Mutating a minibinder against a Paenibacillus M67 family metallopeptidase

The target is an M67 family metallopeptidase from Paenibacillus, possibly a single domain of it.

Target sequence: MNQSWILPPDIRDEMLQDGQQRYPEEACGLLLGTFDGRIGRIERFFPVANHSQTPLHAFELDPVAWVRSCFDPQLIGVYHTHPNSPPRPSPEDLRQLPNFADRLRLYLIGGRMHSFNDKPNANPSNDKPPGEPDGFTLQAYGISAHTGGYSLLPVKLRED

Starting minibinder: MRKDEYEHVRVILIDRPDGEANFKFMIRRKGGTMYISVYRISSADVERLLRLLAEELGLEDVRVEVEYERLENGDTLRFYRFRRLEEEE

Computed backbone of the complex, before any changes:
């Protein structure tokens, strides 16, 4: 995909702070903005309660929040975190994708970039600068429809 | 959204034998038809969703009618029909 998405810094900071507050559970929410077919802009983030029975490893949006957002013409995306794994779609994320695919253009995942042989008792300050997220990054995916279902394809995310 | 933007509202709830339900909306309006699916919801969520739908569609003065159909696989379908009071003629 040759899409590009703009994530303003203040919205990025909101999403990261929300994810930190809900750690170690998967945080989730909805994204509002604009998309012209090539360039998207994320303009608002709405954190949503995670209704999953296994929130350490899955997300399920509060159904009222989801349905309410479907009436907003600016609804463009969904976001969730993998608190302890890479920002890539899990098998469960792909299984649930049809629930969103007709309404959304952007699938945004926050996750942790793994380093080789992470140790439970490793000093976090030795692995990264003080005050920064512990290897946490965002990856954007576009939703592509094809015969037999939907897929998530990496797209460019600009965070400035 | 205002109630005059919608022509038909069909709501189908699929009650599964395990006590969970799938909730499907079909909302027809002059700009096209909107389909919304919600998966694995509780009884409390059903009430919240019906209230939300009435609010978003401007249906506060409408009658909600429910019809039931039991399927061979154990699922029970609930069909919700929203009718405006001024349209009961």

All structures and outcomes here are computed rather than measured, and each change in binding reflects how a structure prediction model rates that variant's interface.

The starting design is our first reference, and the first variant makes V38M in the binder's third strand, where the valine rests on target P63. Predicted affinity is lower. The model cannot place this variant on the target with confidence, so there are no new contacts to explain the loss. The longer side chain may be hard to accommodate in this particular setting, and the valine stays.

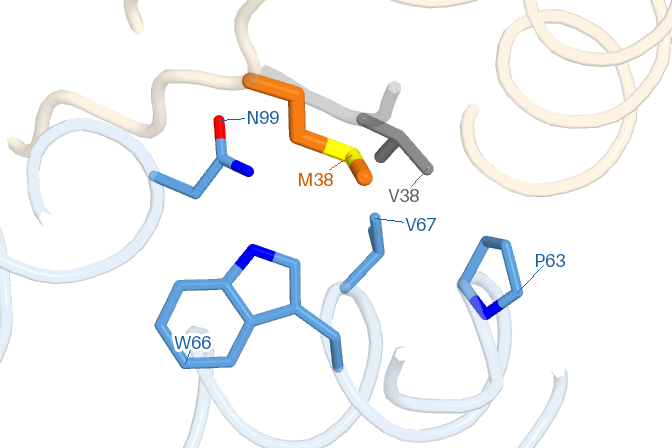
V38M beside target P63, W66, V67 and N99, with the old side chain in gray, the new one in orange and target residues in blue. These views use one predicted model apiece and draw its polar contacts as dashes; the discussion ignores those that don't recur across predictions.

K3R changes a loop lysine near the binder's N-terminus that has no consistent contact with the target. The prediction is essentially unchanged. Arginine finds no partner either, and swapping one positive side chain for another off the interface presumably matters little. The reference keeps K3.

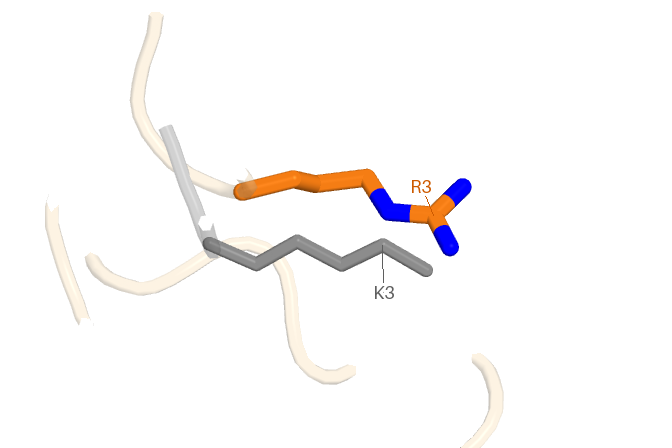
K3R, with no target residue near enough to be drawn.

M34Y replaces a third-strand methionine that lies against target F71. This variant underperforms badly in silico and is dropped. It has no reliable bound pose, so I can only infer that a rigid ring with a polar tip suits the site less well than a flexible, nonpolar chain.

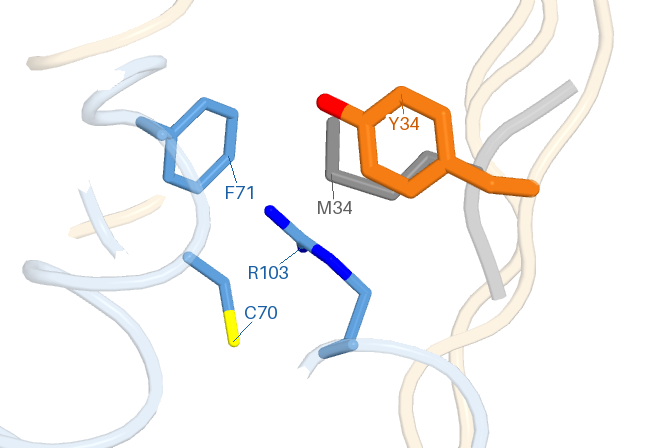
M34Y near target C70, F71 and R103, with the variant laid onto the earlier design's pose.

The next variant combines D4I, R48E, E56N and L59G. Binder D4 and L59 are loop residues with no lasting target contact. In the binder's helix, R48 forms a salt bridge with target D62 and touches V64, while E56 pairs with target R68 and lies against F71. Predicted affinity is higher, and all four mutations enter the reference.

I4 now packs against target F71, N56 keeps its contact with that ring, and G59 stays clear of the target. E48 still touches target V64 but takes over the salt bridge to R68, so the acidic partner for that arginine has moved two turns along the helix. Binder D45 lets go of target P63, and binder L52 of V64. The added nonpolar cover on the ring and the relocated charge pair are both plausible contributors, but this variant cannot separate them.

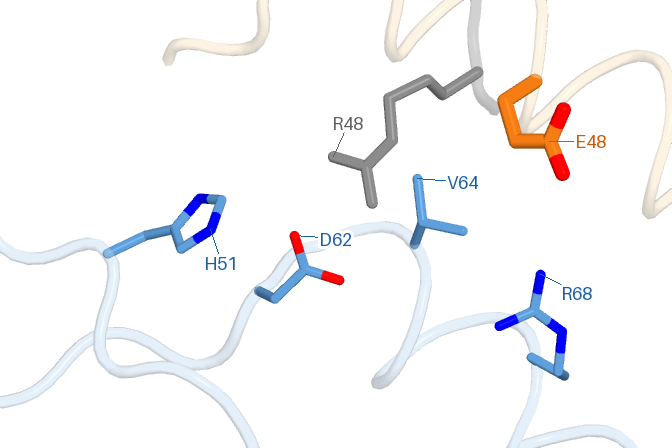
R48E with target H51, D62, V64 and R68.

E5L, M34A, Y39S and L52I come next. In the new reference, binder E5 is off the interface, M34 only grazes target C70 and R103, the loop residue Y39 leans on target N99, and L52 in the helix rests against target R68. The combination is expected to hurt, and none of it is kept. L5 gains no contact, A34 touches target D102, and I52 reaches target F71 as well as R68. Meanwhile S39 loses hold of the target and binder I4 comes off F71. Those losses may outweigh the gains, though no single mutation can be blamed.

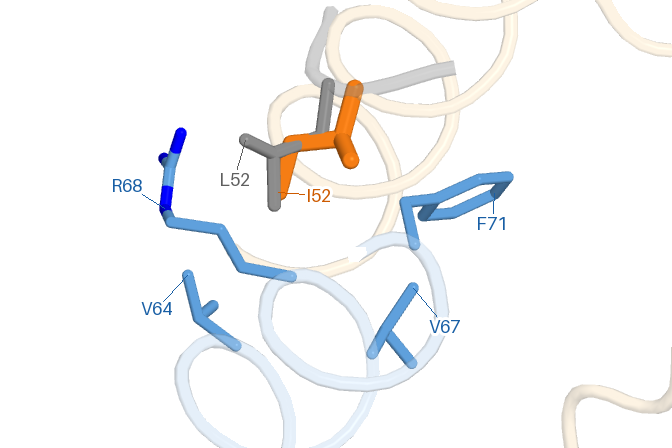
L52I with target V64, V67, R68 and F71.

I36H alters a third-strand isoleucine that packs against target C70. It underperforms the reference in silico. The histidine meets target W66 instead, and a polar ring is probably a poorer match for these nonpolar neighbors than a branched aliphatic side chain. I36 remains.

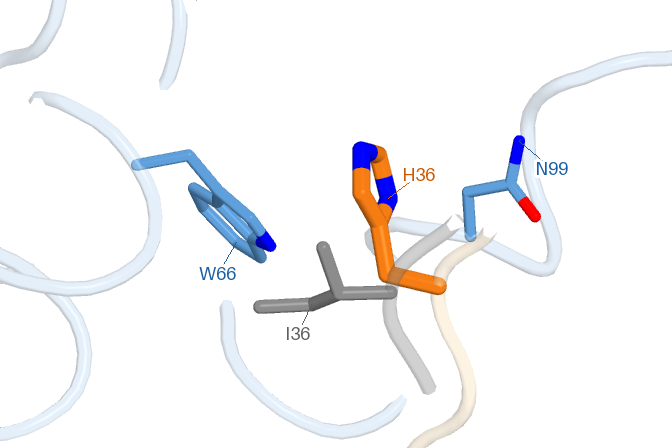
I36H near target W66 and N99, with the old binder laid onto the new pose.

One residue along, S37L replaces a serine that just brushes target W66. Predicted affinity falls, so the serine stays. The leucine makes no steady contact, and the binder shifts on the target. Perhaps the extra bulk disturbs how this strand settles, but the contacts offer no clear explanation.

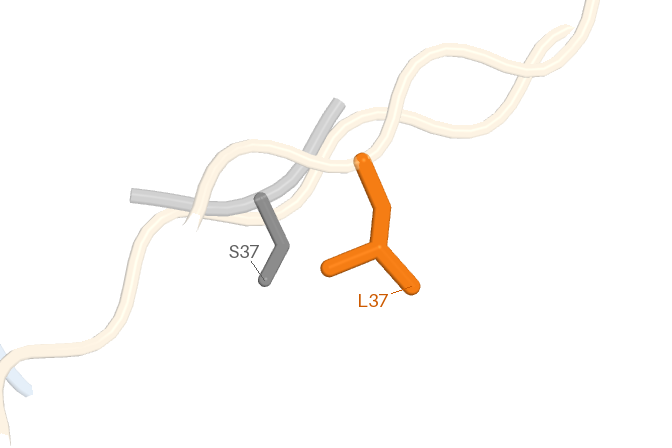
S37L, with no target residue close enough to appear.

I36F returns to the isoleucine that sits on target C70. The mutation is expected to hurt and is set aside. Phenylalanine touches target W66, C70 and R103, so a wider set of contacts does not guarantee a better prediction. Since histidine also loses here, polarity cannot be the whole story, and the site seems to prefer the shape of isoleucine to either ring.

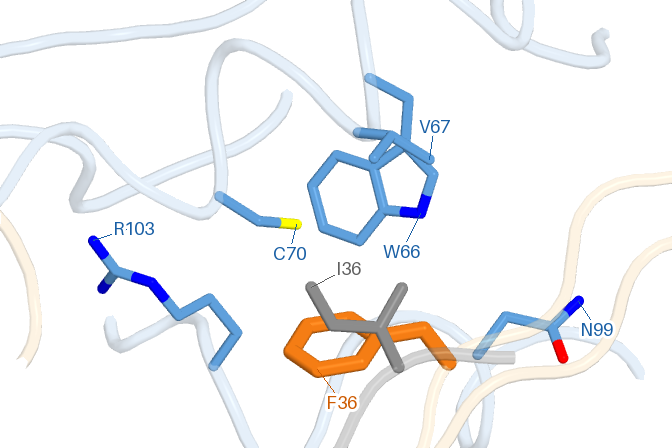
I36F among target W66, V67, C70, N99 and R103.

Another variant brings together M1W, I41V, D45L and N56I. Binder M1 has no regular partner, I41 in the loop after the third strand rests on target P63, and the helix residues D45 and N56 touch target V64 and F71 respectively. The set underperforms in silico, leaving the reference as it is. W1 finds nothing to touch, the shorter V41 hardly reaches target P63, L45 lies on that proline, and I56 stays on F71. Binder R40 also loses its salt bridge to target E60. Weaker anchoring of the loop could account for the result, although the mutations are not tested separately.

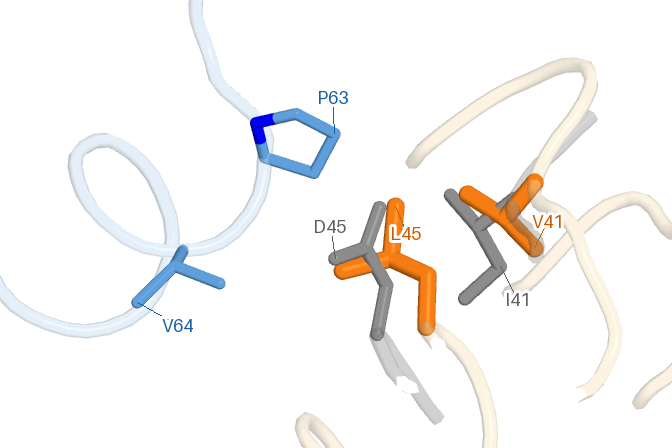
D45L and I41V beside target P63 and V64.

Y35R changes a third-strand tyrosine that makes only glancing contact with target D102. It outperforms the reference in silico and is carried forward. The arginine's contact with D102 is just as marginal, so the contacts do not account for the gain. A positive charge near that aspartate may be favorable at a distance, but no salt bridge appears.

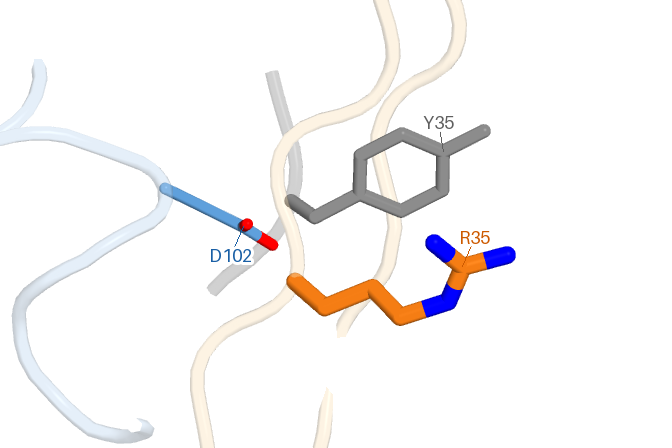
Y35R next to target D102.

M34F, R35Y, V38E and N56Y are then applied together. At this stage binder M34 packs against target R103, R35 skims D102, V38 sits on P63 and N56 on F71. Predicted affinity drops sharply, and the variant is discarded. With no trustworthy pose, I can only point to suspects: it undoes the favorable mutation at 35, puts a ring at 34 again, and brings a carboxylate to the nonpolar face of target P63.

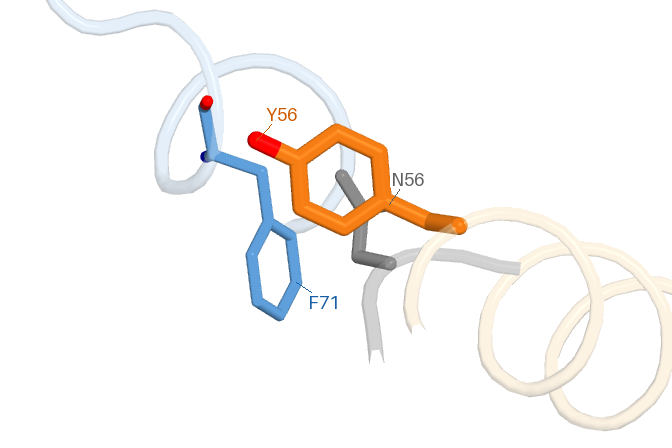
N56Y near target F71, with the variant laid onto the earlier design's pose.

V38M is now tried on the current reference, where the valine still contacts target P63. This time the mutation is expected to help, and it joins the reference. Methionine spans target P63 and V67, and the surrounding contacts rearrange. Binder M34 settles on target C70 as I36 leaves it, S37 gains a backbone hydrogen bond to target N99, and R40 gains a hydrogen bond to target Q53.

The same mutation lowers predicted affinity in the starting design, so methionine is not simply the better residue. The intervening mutations probably let the binder sit in a way that makes use of its reach, though I cannot say which of them does so.

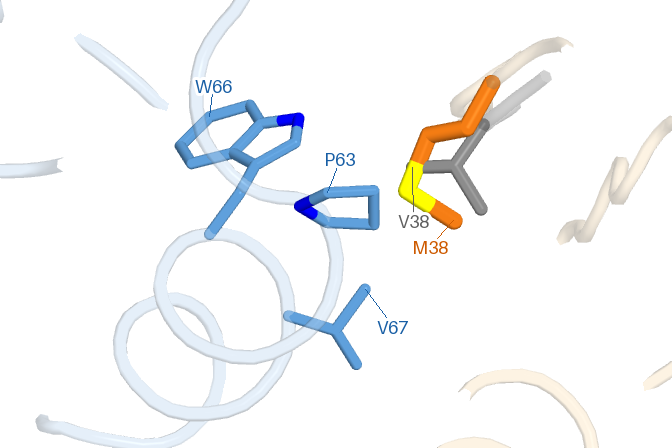
V38M with target P63, W66 and V67.

M34Y also gets a second look, with the methionine now lying against target C70, D102 and R103. Predicted affinity is lower, and M34 is retained. Tyrosine keeps D102 and R103 but misses C70, and binder S37 loses its backbone hydrogen bond to target N99. Tyrosine has now lost in both backgrounds, which suggests that a flexible side chain here helps the strand lie properly against the target.

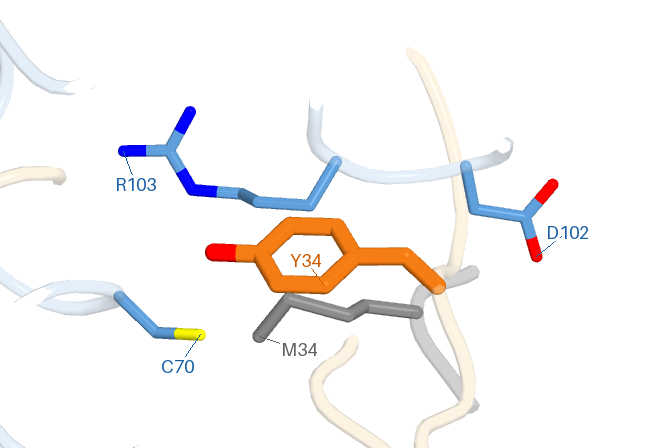
M34Y with target C70, D102 and R103.

The following variant carries F25Y, S37N, Y39P and L49P. Binder F25, in the second strand, contacts target V67. S37 and Y39 make backbone hydrogen bonds to target N99 and H51 respectively, and L49 in the helix covers target P63, V64 and V67. It underperforms by a wide margin in silico and is not kept. No dependable pose emerges. The prolines are natural suspects, since proline lacks an amide hydrogen and tends to break a helix, but the other mutations may contribute.

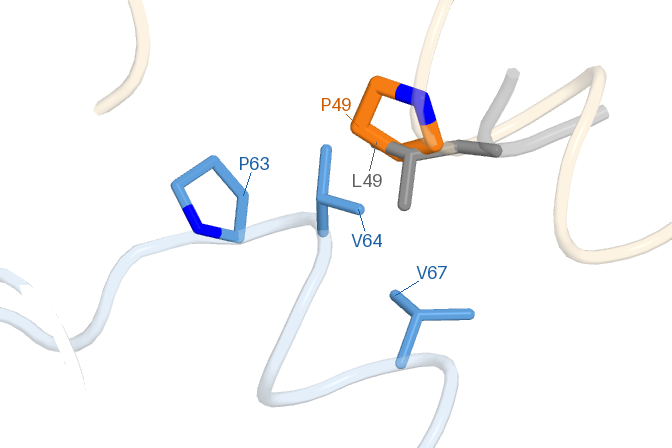
L49P beside target P63, V64 and V67.

F25V, R40N, D45F and E48W form another set. Binder F25 rests on target V67. R40 hydrogen-bonds to target H51 and Q53, packs against the latter, and forms a salt bridge with E60. D45 and E48 both touch target V64, with D45 close to the like charge of D62 and E48 paired with R68. These changes are expected to hurt severely, and the reference stands. The model finds no convincing placement. Removing both salt bridges while shrinking a nonpolar contact could well outweigh any relief of the repulsion at 45.

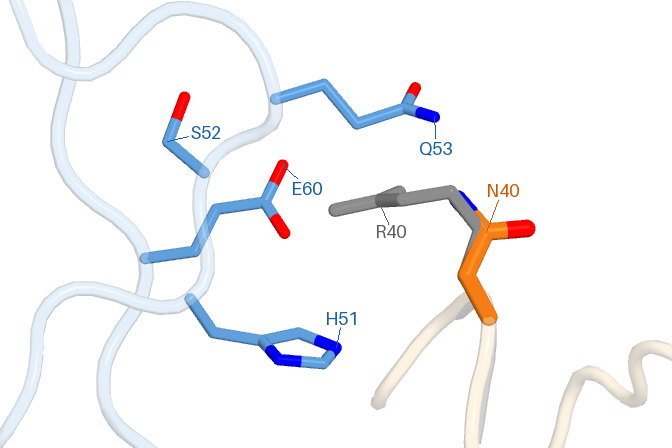
R40N near target H51, S52, Q53 and E60, with the variant laid onto the earlier design's pose.

E48R restores the starting residue at a helix position where glutamate touches target V64 and pairs with R68. Predicted affinity is far lower, so E48 stays. Arginine keeps the V64 contact, but it loses the bridge to R68 without recovering the original one to target D62. Binder I36 and L52 pick up target C70 and V67 respectively, while M34 leaves D102 and the backbone hydrogen bonds from S37 and Y39 disappear.

This single mutation isolates position 48, at least in this background. With binder E56 already replaced, the glutamate is the remaining salt-bridge partner for target R68, and that pair probably helps hold the whole binder in register.

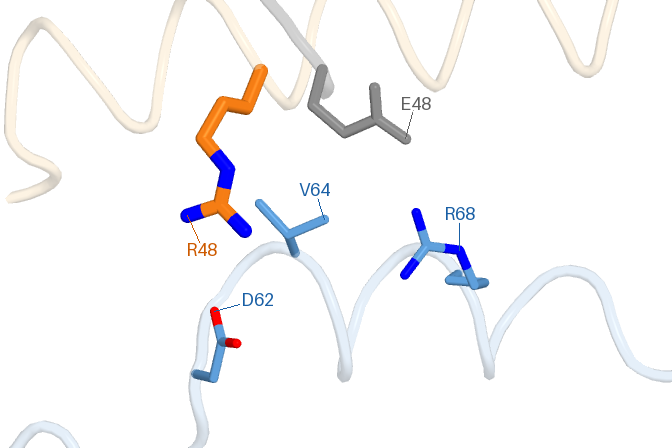
E48R with target D62, V64 and R68.

F25R, R40H, L52N and N56D are tested together. Binder F25 contacts target V67, R40 engages target H51, Q53 and E60, L52 lies along target R68, and N56 touches target F71. The variant falls far below the reference in silico and is rejected. Its pose is too uncertain to read. Charges beside the valine and the aromatic ring, a polar residue replacing leucine, and the loss of the arginine's reach are all plausible costs.

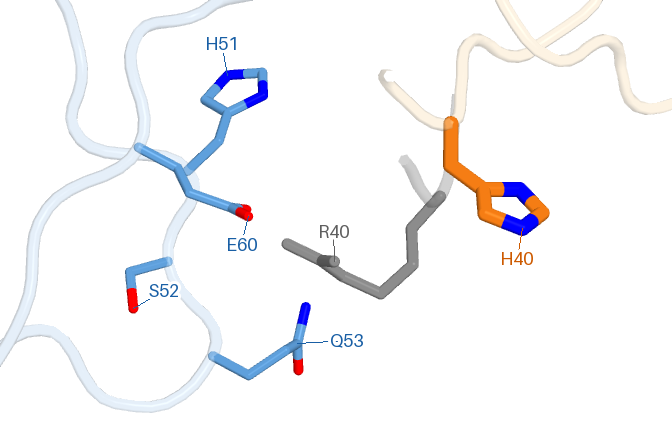
R40H near target H51, S52, Q53 and E60.

The best design overall is the reference carrying D4I, Y35R, V38M, R48E, E56N and L59G. Its predicted affinity is far higher than that of the start, and its interface is modelled with confidence.

Final sequence: MRKIEYEHVRVILIDRPDGEANFKFMIRRKGGTMRISMYRISSADVEELLRLLAENLGGEDVRVEVEYERLENGDTLRFYRFRRLEEEE

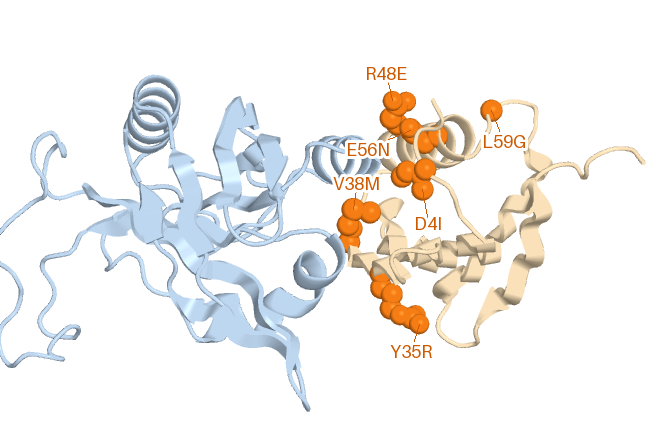
The final complex, with the target in pale blue, the binder in pale orange and side chains that differ from the start as orange spheres.

For this target, the predictions favor nonpolar cover over the helical patch of P63, V64, V67 and F71. Binder L49 covers the first three, supported by F25, I41 and M38, although methionine at 38 helps only in the later background. Binder I4, I27, L53 and N56 gather around target F71. Along the third strand, the preference is for flexible methionine at 34 against target C70, D102 and R103, isoleucine at 36 against W66, and arginine over tyrosine at 35. Small serine is favored over leucine at 37, and backbone hydrogen bonds tie this stretch to target D102, N99 and H51.

The predictions also favor complementary charges at the edges. The clearest case is glutamate at binder 48 facing target R68. Arginine at 40, linking target H51, Q53 and E60, looks worth keeping too, though it is only ever changed alongside other residues. The single mutations argue against tyrosine at 34, rings at 36 and a positive charge at 48 once the acid at 56 is gone. With less certainty, the combined variants argue against prolines in the binding loop or helix, and against new charges on the target's nonpolar patch.